The target was ADP-ribosylation factor GTPase-activating protein 1.

Target sequence: MASPRTRRVLKEVRTQDENNICFECRAFNPQWVSVTYGIWICLECSGKHRGLGVHLSFVRSVTMDKWKDLELEKMKAGGNAKFRQFLESQDADPCWTLHEKYNSRAAALFRDQVCWP

Starting binder sequence: SHRIRRLIKQLVKLVDRLVKYLSEEHKYIAVEAYKRVREYNRTGDYEVLIEVLKYLTEFYYHITRENEGNPRVMRIVRRFERILVRLFNEVA

Predicted complex (target, then binder):
Amino acid sequence: MASPRTRRVLKEVRTQDENNICFECRAFNPQWVSVTYGIWICLECSGKHRGLGVHLSFVRSVTMDKWKDLELEKMKAGGNAKFRQFLESQDADPCWTLHEKYNSRAAALFRDQVCWP
Amino acid sequence: SHRIRRLIKQLVKLVDRLVKYLSEEHKYIAVEAYKRVREYNRTGDYEVLIEVLKYLTEFYYHITRENEGNPRVMRIVRRFERILVRLFNEVA
Repeated sequence: MASPRTRRVLKEVRTQDENNICFECRAFNPQWVSVTYGIWICLECSGKHRGLGVHLSFVRSVTMDKWKDLELEKMKAGGNAKFRQFLESQDADPCWTLHEKYNSRAAALFRDQVCWP
Repeated sequence: SHRIRRLIKQLVKLVDRLVKYLSEEHKYIAVEAYKRVREYNRTGDYEVLIEVLKYLTEFYYHITRENEGNPRVMRIVRRFERILVRLFNEVA
């Protein structure tokens, strides 16, 4: 479960970077994340991300999971708007399936960026 | 929390309706969810509530994956999903 410090950090991060809307489907007030990209996603999309495998997307619940400091730093380094803008800068195909998107060179580059800011 | 208990009660009723559409391999998830709900009702313990959320979420993932091609079942699953999201919002 999330510590008081974790909850404070995530509450602040949620207000930034278009994180208040699911990265994938635009559902309001997402309660899950993919730490791998620092993005915020809804319950339905969290299930789809879990299907990609942990090497492509590491899903956490804002509420249910224990958080490590490194995971919080990744959430600060990434973000919904940052990843969207990065994909656009890499001419990512807007018609990609979820699997194609997260197996793309662009996604791999962004993962490395979030890991080592 | 009266709202949390009400939402959990609604979710349990939907588990009751949905469990027959879950594979035998995964029916244990409903059993575990029931156990934690009973314990939460008895104790009000926040750590037990987190376990309730975990098993209800695992139930959602499995029932969705196993029934995505069945629109009648998925209508019930979508109702479960909406209430589960409300529960997460209340706990957050």

All structures and outcomes described here were computed, so every comparison of binding is a prediction rather than a measurement.

The first design carried E81→L in helix 4 of the binder, where the glutamate lay close to the like-charged target residue E44. Compared with the starting binder, predicted binding was stronger. L81 packed against target L43 and E44, while binder T57 gained contact with target W32 and binder F88 with target L43. Leucine probably both relieved the charge repulsion and supplied a nonpolar surface for L43. This design became the running best.

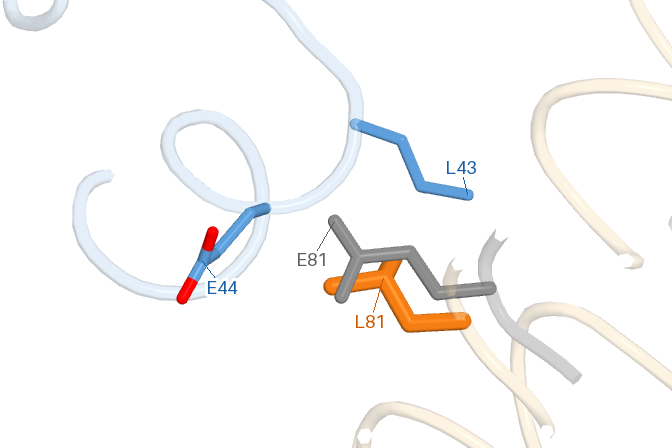
E81→L beside target L43 and E44, with the old side chain in gray, the new one in orange and target residues in blue. Here and below, any dashes link polar atoms that lie close in one sampled model; the text goes by what most predictions agree on, which may be fewer bonds.

E58→H + Y60→H altered helix 3, where E58 formed a salt bridge with target R50 and Y60 only grazed target L43 and E44. Under these replacements, predicted affinity fell sharply. No reliable binding pose emerged. Histidine lacks the negative charge that paired with R50 and is smaller and more polar than tyrosine, so either change could have been responsible.

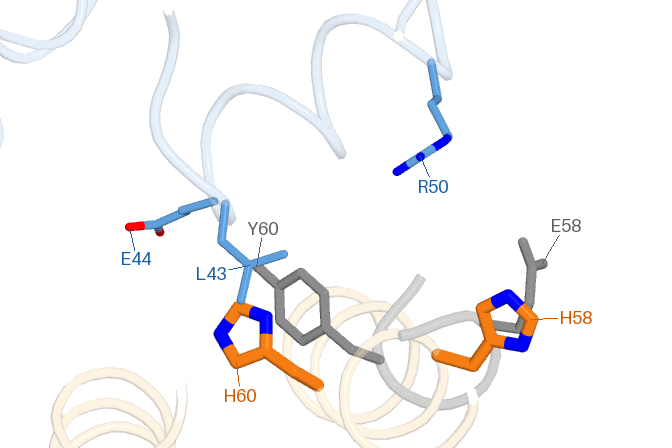
E58→H + Y60→H with target L43, E44 and R50.

Y46→R + Y61→V replaced two other tyrosines in helix 3. Y46 rested on target M1, and Y61 packed against target L43, G47 and R50 while hydrogen bonding to S46. The pair seemed to diminish modelled affinity greatly, leaving the binder without a well-defined placement. Valine has neither the reach nor the hydroxyl of Y61, which offers a likely explanation, although arginine at position 46 may also have contributed.

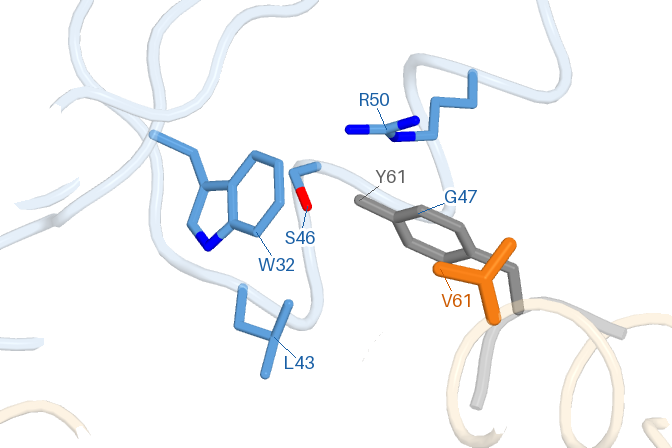
Y61→V with target W32, L43, S46, G47 and R50.

In H62→N + F88→H, the helix 3 histidine had no stable target contact, whereas F88 in helix 4 packed against target W32, L43 and M64. Against the running best, predicted binding was stronger. H88 kept the contacts with W32 and M64 but not L43, N62 made no lasting contact, and binder T57 settled against target M64. A smaller, more polar ring was evidently compatible with this site, but the gain could not be assigned to either replacement. Both were carried forward.

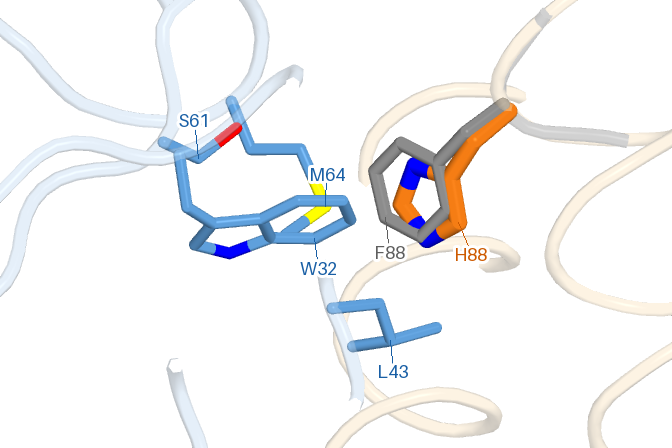
F88→H with target W32, L43, S61 and M64.

Y60→E + L84→F changed residues in helices 3 and 4 that both lay against target L43. With this pair, computed affinity dropped steeply, and the complex could not be modelled with confidence. Glutamate would place a charge against a nonpolar side chain and near target E44, while phenylalanine might crowd the space that leucine had filled.

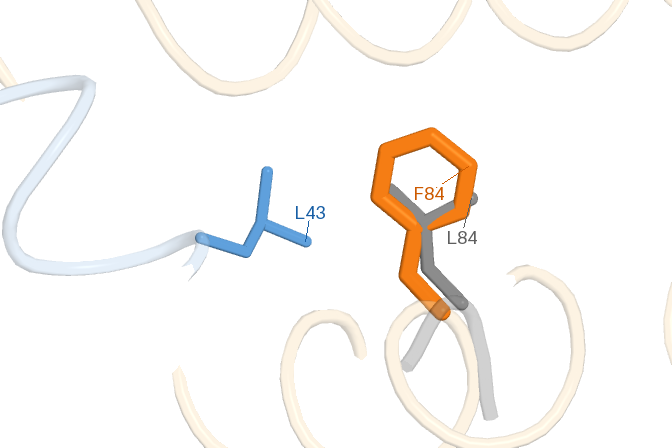
L84→F with target L43.

Y60→A + Y61→V substituted the adjacent tyrosines that shared target L43, with Y61 also reaching target S46, G47 and R50. These replacements appeared to cut predicted affinity severely. Again, no dependable pose was found. Removing both rings probably left too little binder surface to cover this helical part of the target.

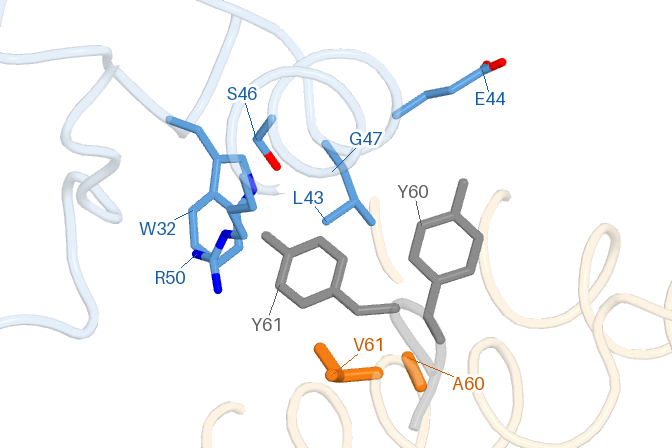
Y60→A + Y61→V with target W32, L43, E44, S46, G47 and R50.

T57→W + Y60→V involved helix 3 residues that touched target M64 and L43, respectively. Relative to the running best, modelled binding was far weaker, with no clear binding arrangement. Tryptophan may have been too bulky for the threonine site, and valine too short to stand in for tyrosine. The two effects were not separated.

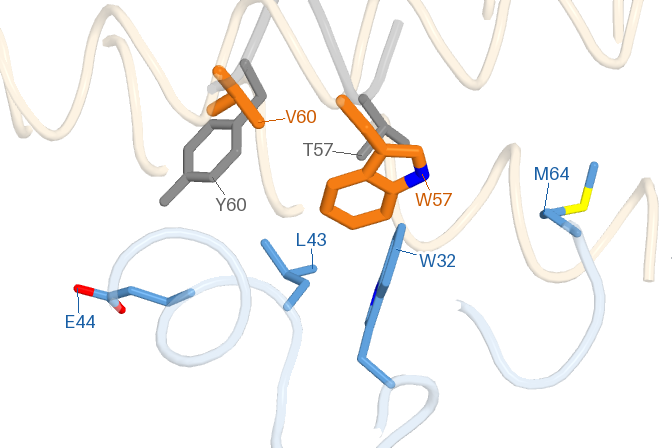
T57→W + Y60→V with target W32, L43, E44 and M64.

L84→D + A92→H combined a change at the leucine contacting target L43 with one at the binder's terminal alanine, which brushed target Q31 and T63. Under this combination, predicted affinity went down substantially. H92 packed against Q31 and T63 and hydrogen bonded to T63. D84 still touched L43, but binder T57 lost target M64. The likely cost was holding a carboxylate against a hydrophobic residue, which the added contacts at the chain end did not offset.

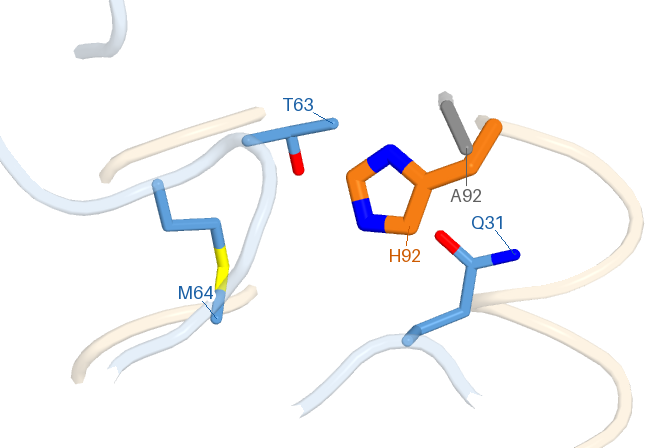
A92→H with target Q31, T63 and M64.

Y60→W + L81→H acted on the tyrosine touching target L43 and the leucine touching target L43 and E44. The pair seemed to diminish computed affinity. W60 spread across L43, E44 and G47, whereas H81 retained only L43. Binder Y61 lost both its packing on L43 and its hydrogen bond to target S46. The larger ring may have displaced its neighbor, and histidine may have been a poorer partner for L43 than leucine. Unlike the earlier designs that altered Y60, this one retained a defined pose.

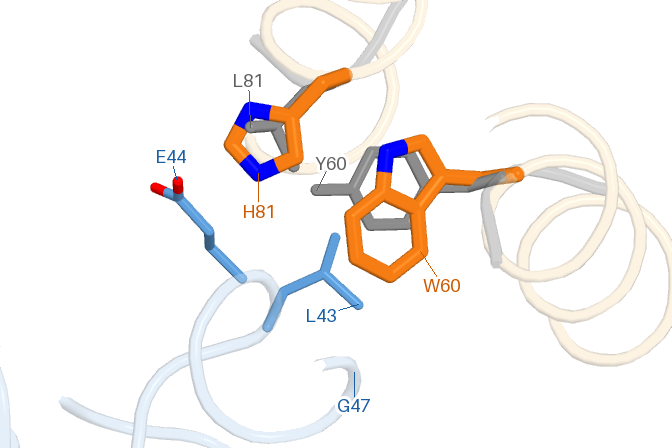
Y60→W + L81→H with target L43, E44 and G47.

H26→K changed a helix 2 residue that had no persistent contact with the target. Against the running best, predicted binding was about equivalent. K26 also stayed clear of the target, consistent with a position that contributed little to the interface. Binder Y61 gained a hydrogen bond to target W32 without an evident benefit, and the replacement was not retained.

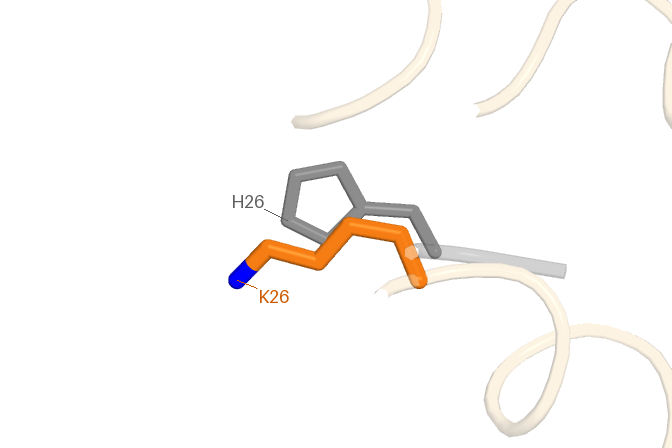
H26→K, with no target residue near enough to be shown.

L53→A + L81→A shortened a helix 3 leucine on target M64 and the helix 4 leucine on target L43 and E44. With these replacements, modelled affinity went down markedly. A53 still touched M64, but A81 scarcely reached L43. Binder V91 gained contact with target M64, while binder E47 and T57 lost target M1 and M64, respectively. Thinner hydrophobic packing was the probable cause. Because alanine also avoids repulsion with E44, the result hinted that leucine offered more than charge removal at position 81, though L53→A confounded that reading.

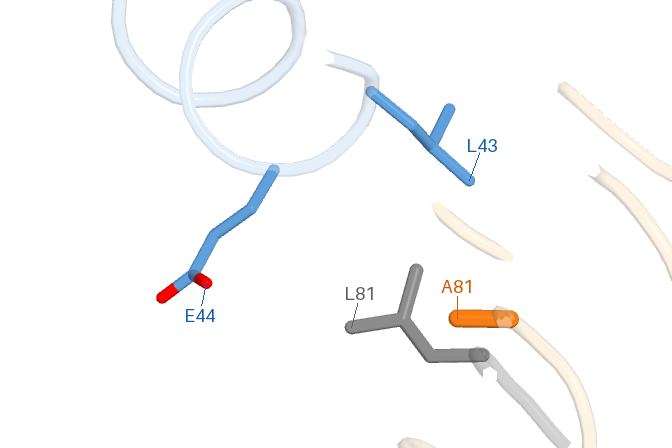
L81→A with target L43 and E44.

Y61→W + R78→K replaced the tyrosine spanning target L43, S46, G47 and R50, together with a helix 4 arginine that had no regular target contact. The combination appeared to reduce predicted affinity greatly. W61 packed against target W32, L43, G47 and R50 but did not hydrogen bond to S46. K78 made no stable contact, and binder T57 lost target M64. Aromatic bulk alone seemed insufficient at position 61, where the shape and hydroxyl of tyrosine probably mattered, although an effect of R78→K could not be excluded.

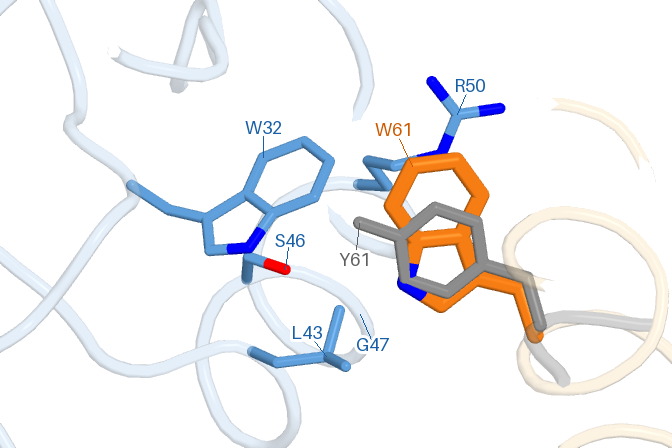
Y61→W with target W32, L43, S46, G47 and R50.

E47→I + Y60→K changed helix 3 residues resting on target M1 and L43, respectively. Compared with the running best, computed binding was much weaker, and the binder's position on the target was uncertain. Lysine might have been expected to suit nearby target E44, but it lacks a ring to lay against L43. The result matched those of the other designs without a large aromatic residue at position 60, each of which also carried a second replacement.

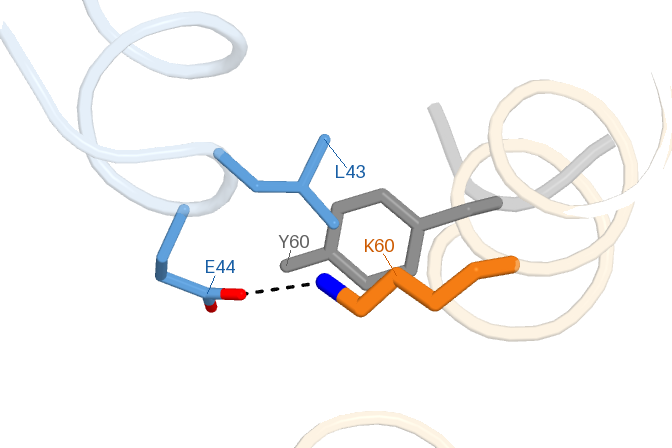
Y60→K with target L43 and E44.

In I50→L + E58→V, both in helix 3, the isoleucine had packed against target M1 and M64 and the glutamate had paired with target R50. Under these replacements, predicted affinity declined sharply. L50 touched only M1, V58 had no sustained target contact, and binder T57 came away from M64. Loss of the salt bridge was a plausible cause, as it had been with E58→H, but reduced packing around M64 could also have accounted for the decline.

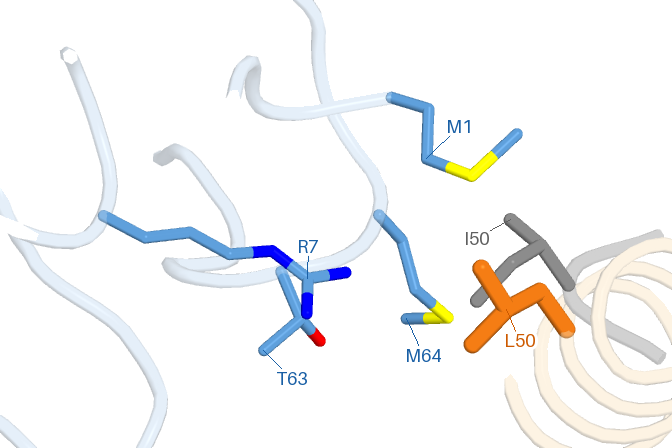
I50→L with target M1, R7, T63 and M64.

V37→A shortened a helix 2 residue with no consistent target contact. This replacement seemed to lower modelled affinity. A37 likewise made no stable contact, so the interface did not explain the result. The valine may have helped to support the binder's own fold.

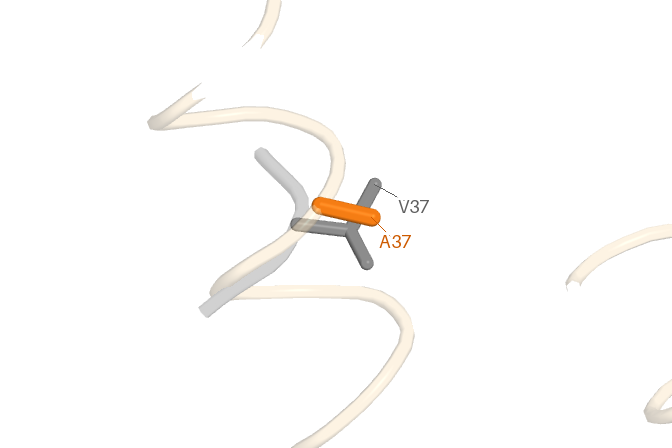
V37→A, with no target residue close enough to be shown.

I50→P + A92→M altered the isoleucine touching target M1 and M64 and the terminal alanine lightly touching target Q31 and T63. Against the running best, predicted binding was far weaker. No credible pose was obtained. Proline cannot donate a backbone hydrogen bond and probably distorted helix 3, which carried much of the interface, although the effect of M92 was not isolated.

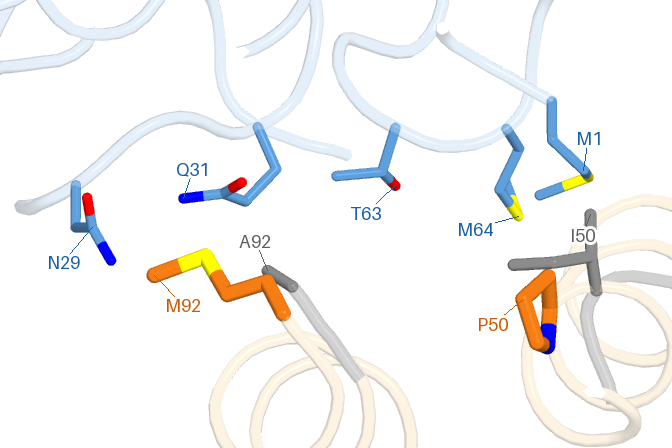
I50→P + A92→M with target M1, N29, Q31, T63 and M64.

K54→R + Y61→R introduced arginines into helix 3, replacing the lysine on target M64 and the tyrosine on target L43, S46, G47 and R50. With this pair, computed affinity fell a long way. R54 packed against M64 and hydrogen bonded to its backbone. R61 kept a hydrogen bond to S46 and touched R50, but it lost L43 and G47 and brought positive charge close to R50. The salt bridge from binder E58 to target R50 disappeared, as did the contact of binder V85 with target L43. Repulsion and the missing ring probably outweighed the hydrogen bonds.

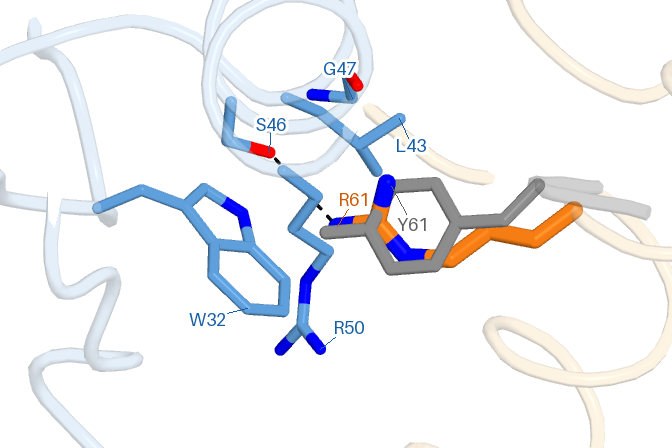
Y61→R with target W32, L43, S46, G47 and R50.

Y34→K + F80→L replaced aromatic residues in helices 2 and 4, neither of which was in steady contact with the target. The pair appeared to enhance predicted affinity greatly. K34 and L80 made no steady target contacts either, so direct interactions did not explain the gain. An adjustment in the packing of the binder's helices was possible, but neither replacement could be credited alone. Both were kept.

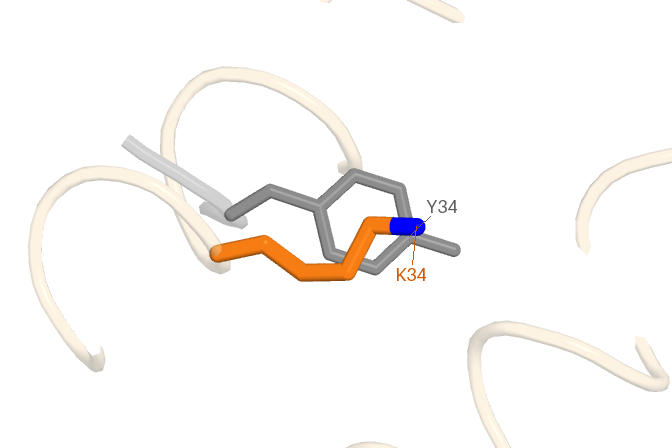
Y34→K, with no target residue within range to be shown.

This last design was the best overall, combining Y34→K + H62→N + F80→L + E81→L + F88→H. It had a confidently modelled interface and was predicted to bind far more strongly than the starting binder. Relative to the start, its new interactions included a salt bridge from binder R78 to target E44 and hydrogen bonds from binder Y61 to target W32 and from binder K54 to the backbone of target M64. The initial hydrogen bond between binder N89 and target N29 was absent.

Final binder sequence: SHRIRRLIKQLVKLVDRLVKYLSEEHKYIAVEAKKRVREYNRTGDYEVLIEVLKYLTEFYYNITRENEGNPRVMRIVRRLLRILVRLHNEVA

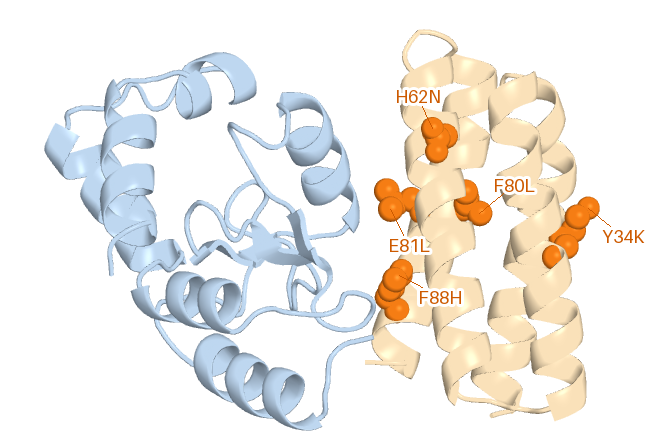
The final complex, with the target in pale blue, the binder in pale orange and the side chains that differ from the start as orange spheres.

Overall, the predictions favored a binder that used helices 3 and 4 to cover two hydrophobic regions of the target. Target L43 was surrounded by binder Y60, Y61, L81, L84 and V85. Target M64 was covered by binder I50, L53, K54, T57 and H88, with H88 also meeting target W32, and binder Y46, E47 and I50 extended the interface to target M1. The preferred side chains were tyrosine at position 61, combining ring packing with a hydrogen bond to target S46, a large aromatic residue at 60, preferably tyrosine, and leucine at 81 and 84. Complementary charges, glutamate at 58 for target R50 and arginine at 78 for target E44, completed the modelled interface.

The predictions disfavored like charges beside target E44 or R50, acidic residues against target L43, shortened hydrophobic contacts, tryptophan at binder positions 57, 60 or 61, and proline within helix 3. Most of these preferences were inferred from paired replacements, with leucine over glutamate at position 81 the only interface preference tested alone. Binder positions away from the target also mattered, with the predictions favoring valine over alanine at 37 and the combination of K34 and L80.